# Shaping a minibinder against an Aeromonas DUF4760 protein

The binder covers a mostly helical surface of its target, a DUF4760 domain-containing protein from Aeromonas. Nonpolar side chains mingle here with polar and charged ones.

Target sequence: MPYDLFAPSLVFYGVVSGIGAFFGSYLKRSGDYKAQIENTDTLRKIELKVDELFNKKERYELLISEKIEVYAQLISDIHATFAIGQHAYVIEEIERNVVFEKANKAVLIQRMYFPELKLVTERLFDSVVNYSALYSFCFGETRGYDEIQTRKDFSTFEKEIMSVCDNAIDELKEYISNNINVTIP

Starting minibinder, 92 residues: MELNEEEAKKRFKEVNEKVKKELGIDTSDLEPKIDFSSPPEELAERFEEYVKKLQKKVKEKGLSKKKRRRFFEFLMELVQIVAYYLLSLQLQ

All structures and binding effects below are a computer model's plausible estimates, not measurements. Each round makes one mutation in the baseline, the best design so far.

## The binder's second and third helices

Round 1. What does K56R do? Binder Lys56 sits in the second helix and has no assignable partner, because the starting design has no reliable placement on the target.

Result: Predicted binding is much stronger, and K56R enters the baseline. The binder takes up a defined position, with Arg56 forming a salt bridge to target Glu141. Arginine's long reach and broad charged tip may help it engage this acidic loop residue.

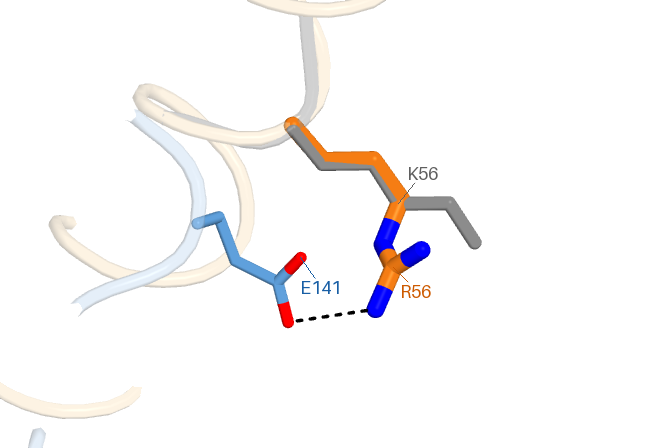
K56R near target Glu141, with the old binder overlaid on the new pose, the old side chain gray, the new one orange and the target blue. Throughout, dashed lines are the polar contacts of just the one model drawn; the discussion ignores those that don't recur across predictions.

Round 2. How does V79I fare? Binder Val79, in the third helix, rests against target Ile19 and Ala133.

Result: Computed binding goes down sharply, so valine stays. The binder's placement becomes uncertain. Isoleucine's particular branched shape may fit poorly here, though no contact confirms this.

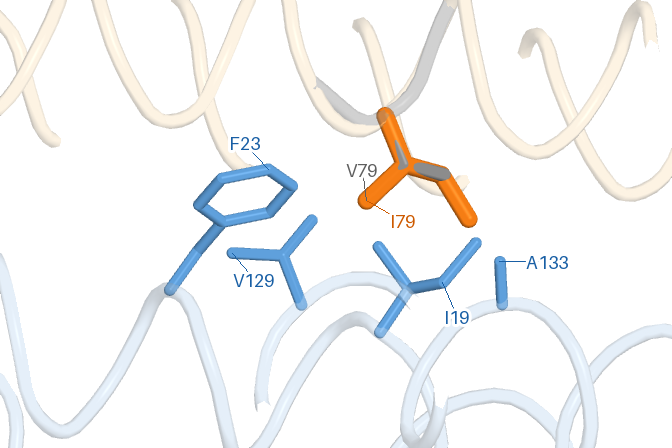
V79I overlaid on the earlier pose, with target Ile19, Phe23, Val129 and Ala133.

Round 3. What follows from Q90L? Binder Gln90, near the end of the third helix, lies against target Tyr26.

Result: The mutation is predicted to be very damaging and is dropped. No dependable complex emerges. Leucine lacks glutamine's hydrogen-bonding amide, which may matter at this site.

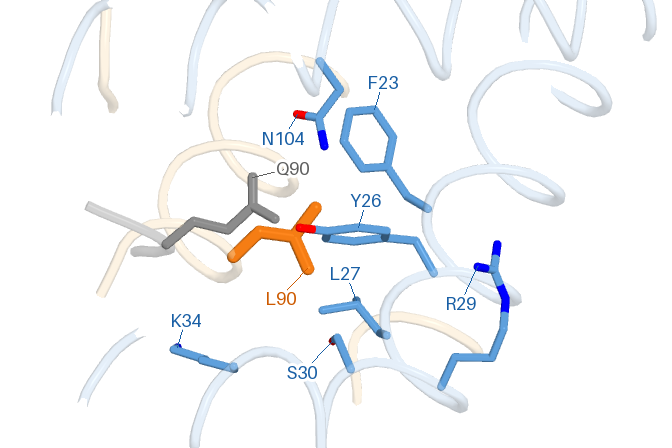
Q90L with target residues including Phe23, Tyr26 and Asn104.

Round 4. What happens with Q55S? Binder Gln55, in the second helix, hydrogen-bonds to target Ser136 and Thr142 and to the backbone of Ser136 and Glu141. It also nestles against Glu141 and Thr142.

Result: Q55S is expected to reduce affinity greatly, and Gln55 remains. The variant finds no clear position. Serine is polar too, but probably too short to span the same partners.

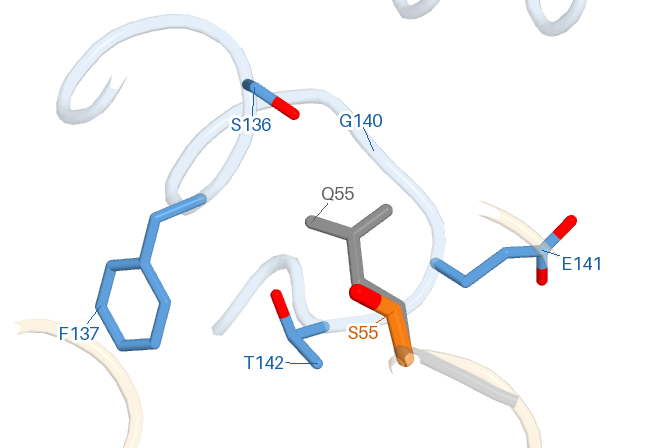
Q55S overlaid on the earlier pose, near target Ser136, Glu141 and Thr142.

Round 5. What about Q55E, which replaces the same link to target Ser136, Glu141 and Thr142 with an acid?

Result: Predicted binding is far weaker, leaving the baseline unchanged. The bound arrangement is unresolved. Glutamate keeps the length but loses the amide's hydrogen-bond donor and brings negative charge near target Glu141, a cost this baseline apparently cannot absorb.

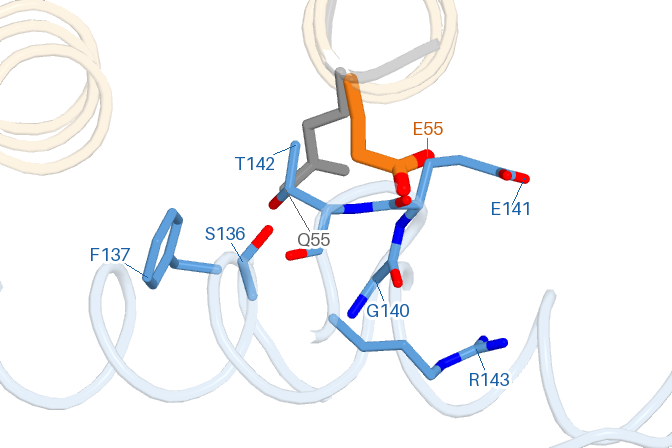
Q55E overlaid on the earlier pose, near target Ser136, Glu141, Thr142 and Arg143.

Round 6. How does E48S affect the design? Binder Glu48, in the second helix, touches target Gly20.

Result: It is predicted to weaken binding severely and is set aside. The binder no longer settles convincingly. The glycine contact hardly explains so large a loss; serine's lower tendency to form helices may contribute.

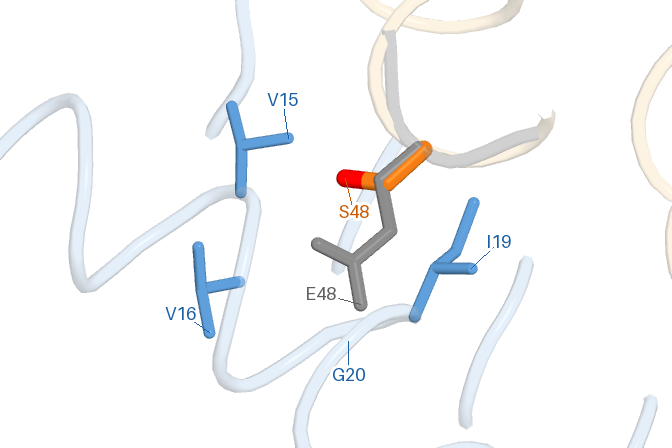
E48S overlaid on the earlier pose, with target Val15, Val16, Ile19 and Gly20.

Round 7. What does Q90E do where binder Gln90 meets target Tyr26?

Result: Computed binding goes far down, and glutamine is retained. Again the complex is poorly defined. Since both a nonpolar and an acidic replacement fare badly, the neutral amide may be what suits this site.

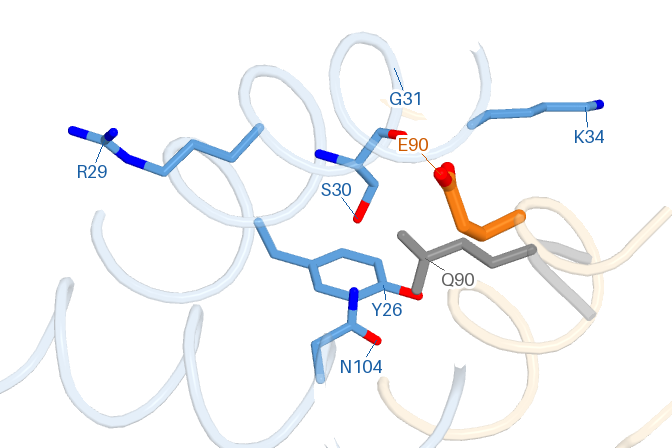
Q90E with target residues including Tyr26, Arg29, Lys34 and Asn104.

## Around the target's loop

Round 8. What comes of K65R? Binder Lys65, early in the third helix, forms a salt bridge with target Asp146.

Result: The swap is predicted to be highly damaging, so Lys65 stays. Arg65 keeps the charge but finds no lasting target partner. Its bulkier tip may be harder to accommodate here.

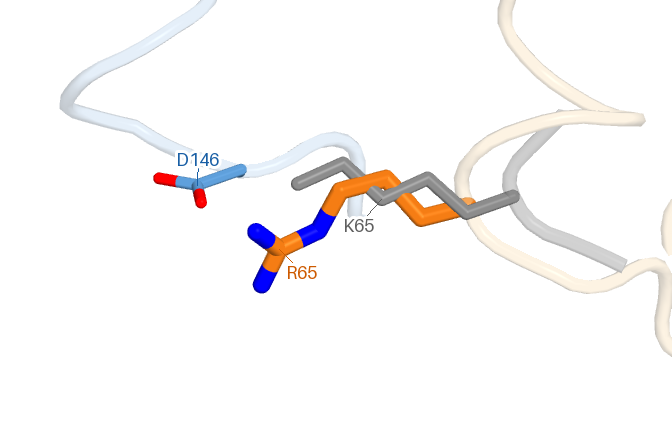
K65R beside target Asp146.

Round 9. How does Q55V fare, replacing the binder glutamine that hydrogen-bonds to target Ser136, Glu141 and Thr142?

Result: Predicted binding is much weaker, and the mutation is discarded. The binder cannot be placed reliably. Valine's short, nonpolar side chain can make none of those hydrogen bonds, which likely explains the loss.

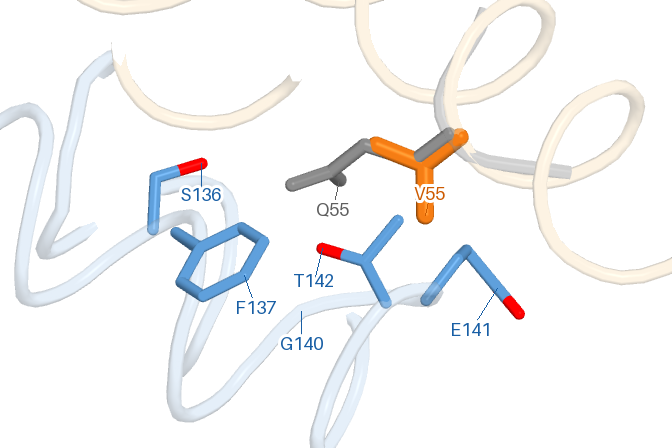
Q55V overlaid on the earlier pose, near target Ser136, Phe137, Glu141 and Thr142.

Round 10. What is the effect of R68K? Binder Arg68, in the third helix, hydrogen-bonds to the backbone of target Thr142.

Result: R68K is expected to enhance affinity and joins K56R in the baseline. Lys68 bonds to the backbone of target Thr142 and Gly144 and leans on Tyr145. Binder Lys65 and Arg69 also come against Tyr145, and binder Gln55 gains a bond to the Thr142 backbone. Binder Phe47 and Val58 lose touch with target Ile19 and Thr142, respectively. Lysine's compact tip may let the helix sit more snugly along the loop.

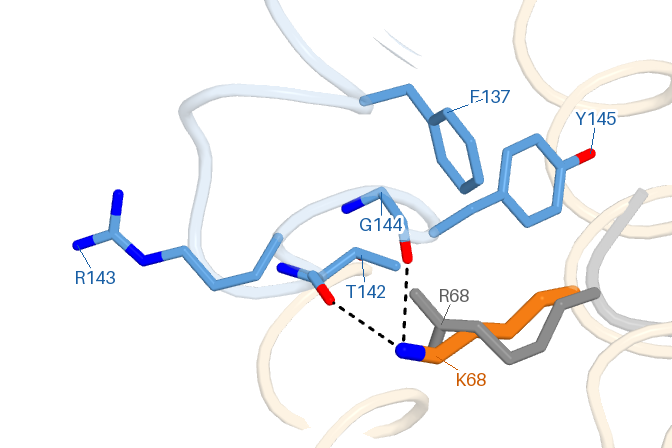
R68K with target Phe137, Thr142, Arg143, Gly144 and Tyr145.

## The middle of the helical face

Round 11. What does V79Y do? In this baseline, binder Val79 contacts target Val129 and Ala133.

Result: The mutation is predicted to be advantageous, making the baseline K56R/R68K/V79Y. Tyr79 lies across target Ser132, Ala133 and Ser136 and hydrogen-bonds to Ser136. Neighboring binder Gln80 gains packing against target Asp126 and a bond to its backbone. The small target side chains probably leave room for a flat ring with a polar tip, which isoleucine could not supply.

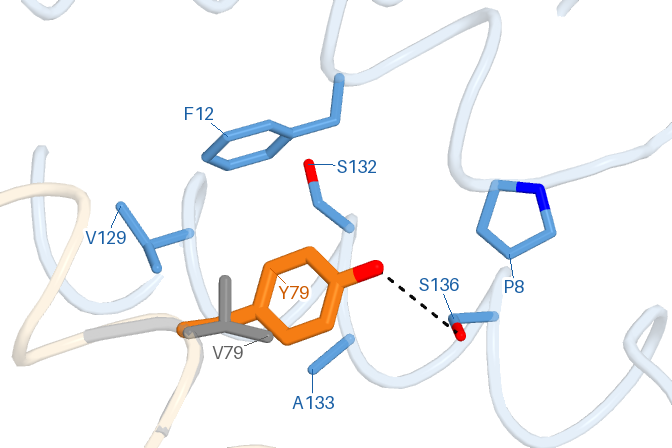
V79Y, with the old binder overlaid on the new pose, near target Val129, Ser132, Ala133 and Ser136.

Round 12. How does the design respond to F72L? Binder Phe72, in the third helix, sits among target Ala133, Leu134, Phe137 and Phe157.

Result: F72L is predicted to be tolerated, but brings no clear gain and is not kept. Leu72 reaches only Leu134 and Phe137, and binder Tyr79 loses its packing against target Ser136. In possible compensation, binder Leu75 meets target Ala133, and binder Arg69 forms a salt bridge with target Asp153.

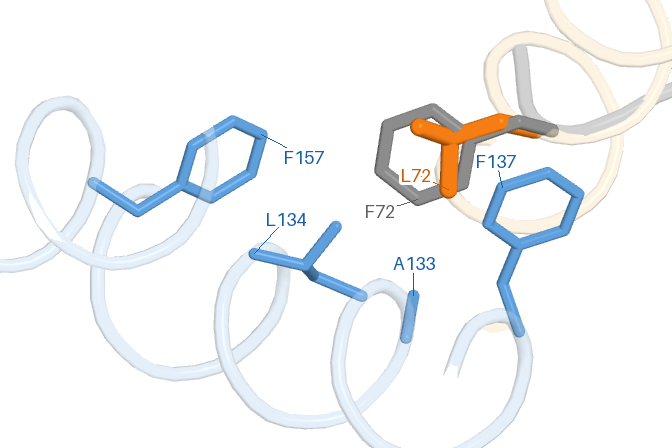
F72L with target Ala133, Leu134, Phe137 and Phe157.

## The rim and beyond

Round 13. What happens with K65Q, now that binder Lys65 rests on target Tyr145?

Result: Computed binding is about level, and the baseline keeps lysine. Gln65 still lies against Tyr145, although the binder shifts and its Arg69 loses a backbone hydrogen bond to that tyrosine. In this baseline, a slender side chain that packs may matter more than charge.

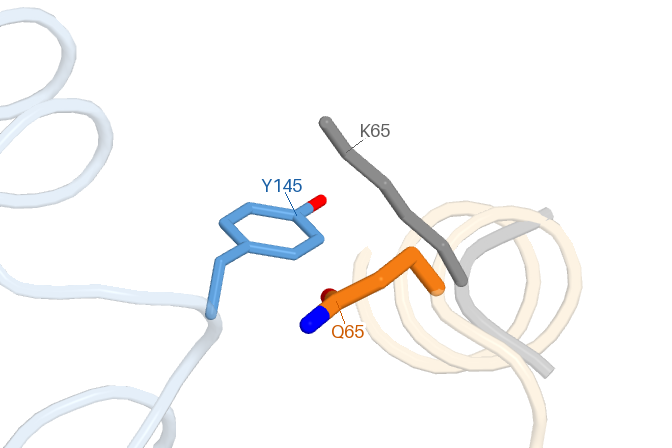
K65Q beside target Tyr145.

Round 14. What does T27S do? Binder Thr27 lies in a loop and has no consistent target partner.

Result: Predicted binding is essentially unchanged, so Thr27 stays. Ser27 does not engage the target either, which probably explains why the lost methyl group matters little.

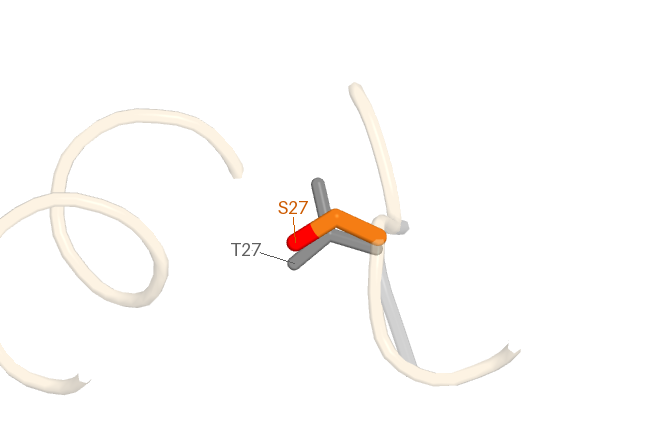
T27S, with the old binder overlaid on the new pose and no target residue close enough to draw.

Round 15. How does L91V fare? Binder Leu91, at the end of the third helix, contacts target Leu108 and Arg111.

Result: Expected affinity stays about the same, and the mutation is not adopted. The shorter Val91 only grazes Arg111, suggesting that packing at this tip contributes little.

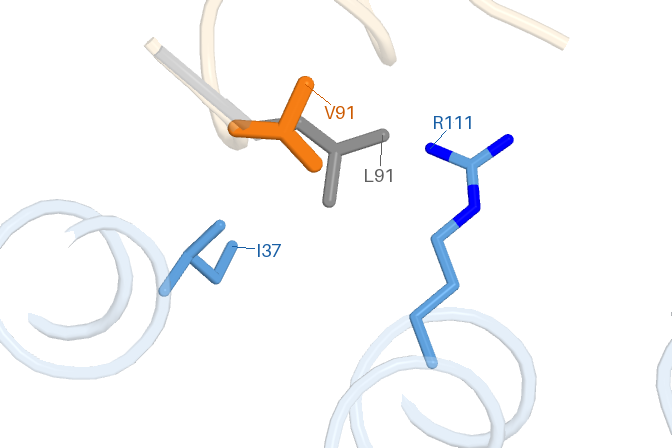
L91V, with the old binder overlaid on the new pose, near target Ile37 and Arg111.

Round 16. What follows from E48A? In this baseline, binder Glu48 makes no persistent contact with the target.

Result: E48A is predicted to weaken binding and is dropped. Ala48 has no regular partner either, but contacts change elsewhere. Binder Lys59 loses its salt bridge to target Glu141, Lys65 its packing against Tyr145, and Lys68 its bond to the Gly144 backbone. New backbone-involving hydrogen bonds join binder Met1 to target Glu122 and binder Gln55 to target Glu141. Alanine favors helices, so helix tendency cannot explain both substitutions at position 48. An indirect role for the charge is possible, but the cause is unclear.

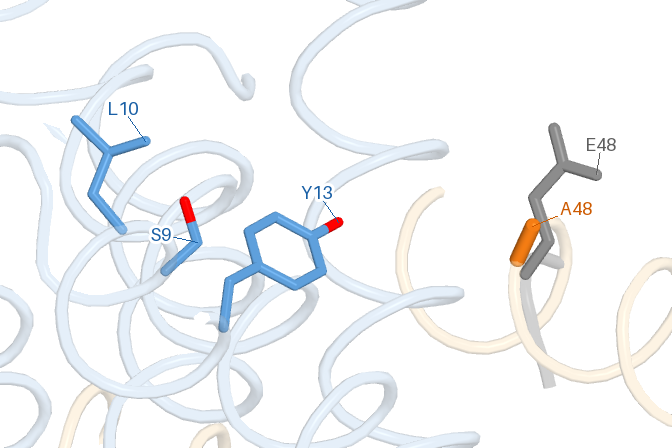
E48A with target Ser9, Leu10 and Tyr13.

## Polar contacts along the helix and loop

Round 17. What does Q55E do on the K56R/R68K/V79Y baseline? Binder Gln55 now hydrogen-bonds to the side chains and backbone of target Ser136 and Thr142, and lies along Gly140, Glu141 and Thr142.

Result: This time it is predicted to be tolerated, though it is not carried forward. Glu55 bonds to Ser136 and the Glu141 backbone and still touches Glu141 and Thr142. The binder shifts: its Arg69 gains a salt bridge to target Asp153, while its Lys59 loses the bridge to Glu141 and its Tyr79 the bond to Ser136. Support from R68K/V79Y may cushion the change that is so costly in round 5.

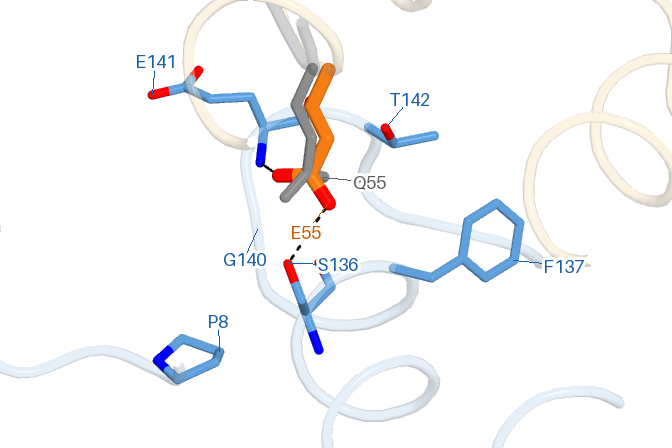
Q55E with target residues including Ser136, Gly140, Glu141 and Thr142.

Round 18. What is the effect of Q80A? Binder Gln80, in the third helix, hydrogen-bonds to target Asn130 and the Asp126 backbone, and presses against Asp126 and Val129.

Result: Computed binding goes down steeply, so Gln80 remains. Ala80 merely brushes Val129. Binder Met1 gains contact with target Val107, but binder Lys59, Lys65 and Lys68 lose their respective links to target Glu141, Tyr145 and Gly144. Glutamine's reach and hydrogen bonds probably help align the whole helix.

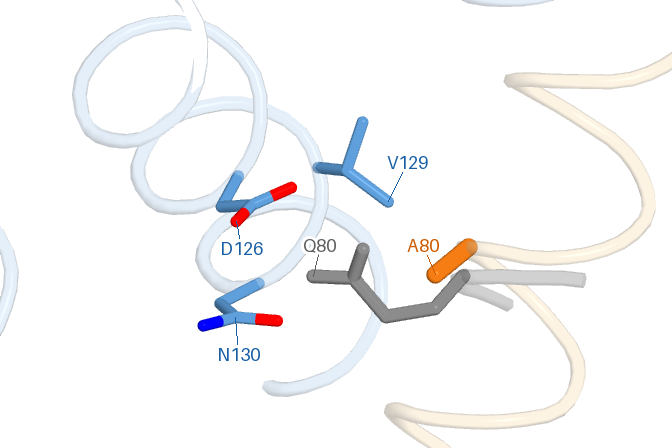
Q80A with target Asp126, Val129 and Asn130.

## The whole interface

The best design is K56R/R68K/V79Y, with a confidently modelled interface and far stronger predicted binding than the start.

Its sequence: MELNEEEAKKRFKEVNEKVKKELGIDTSDLEPKIDFSSPPEELAERFEEYVKKLQRKVKEKGLSKKKKRRFFEFLMELYQIVAYYLLSLQLQ

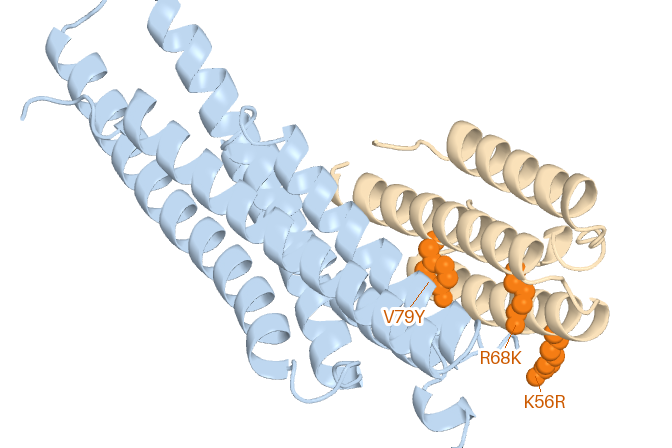
The whole complex, with the target pale blue, the binder pale orange and the K56R/R68K/V79Y side chains as orange spheres.

The predictions favor a long binder helix with a nonpolar face. Binder Phe71, Phe72, Leu75 and Met76 cover the patch around target Ala133, Phe137 and Phe157, while binder Ala83, Tyr84 and Leu87 cover target Phe125. Leucine also serves at position 72. Between these patches, the favored side chains both pack and hydrogen-bond: tyrosine at 79 for target Ser136, and glutamine at 80 for target Asp126 and Asn130.

At the target's loop, the predictions favor long polar side chains on the binder: glutamine at 55 for Thr142, arginine at 56 beside Glu141, and lysine at 68 for the Gly144 backbone. In the best design, Arg56 rests against Glu141 while binder Lys59 supplies the salt bridge. Lysine or glutamine at 65 suits target Tyr145, and binder positions 27 and 91 accept the conservative changes tried.

The predictions argue against short side chains at binder positions 55 and 80, and against serine or alanine at 48. They also disfavor arginine at 65, isoleucine at 79, and leucine or glutamate at 90. Many of these warnings come from the K56R baseline alone, and Q55E shows that a mutation's predicted cost can depend on the rest of the interface.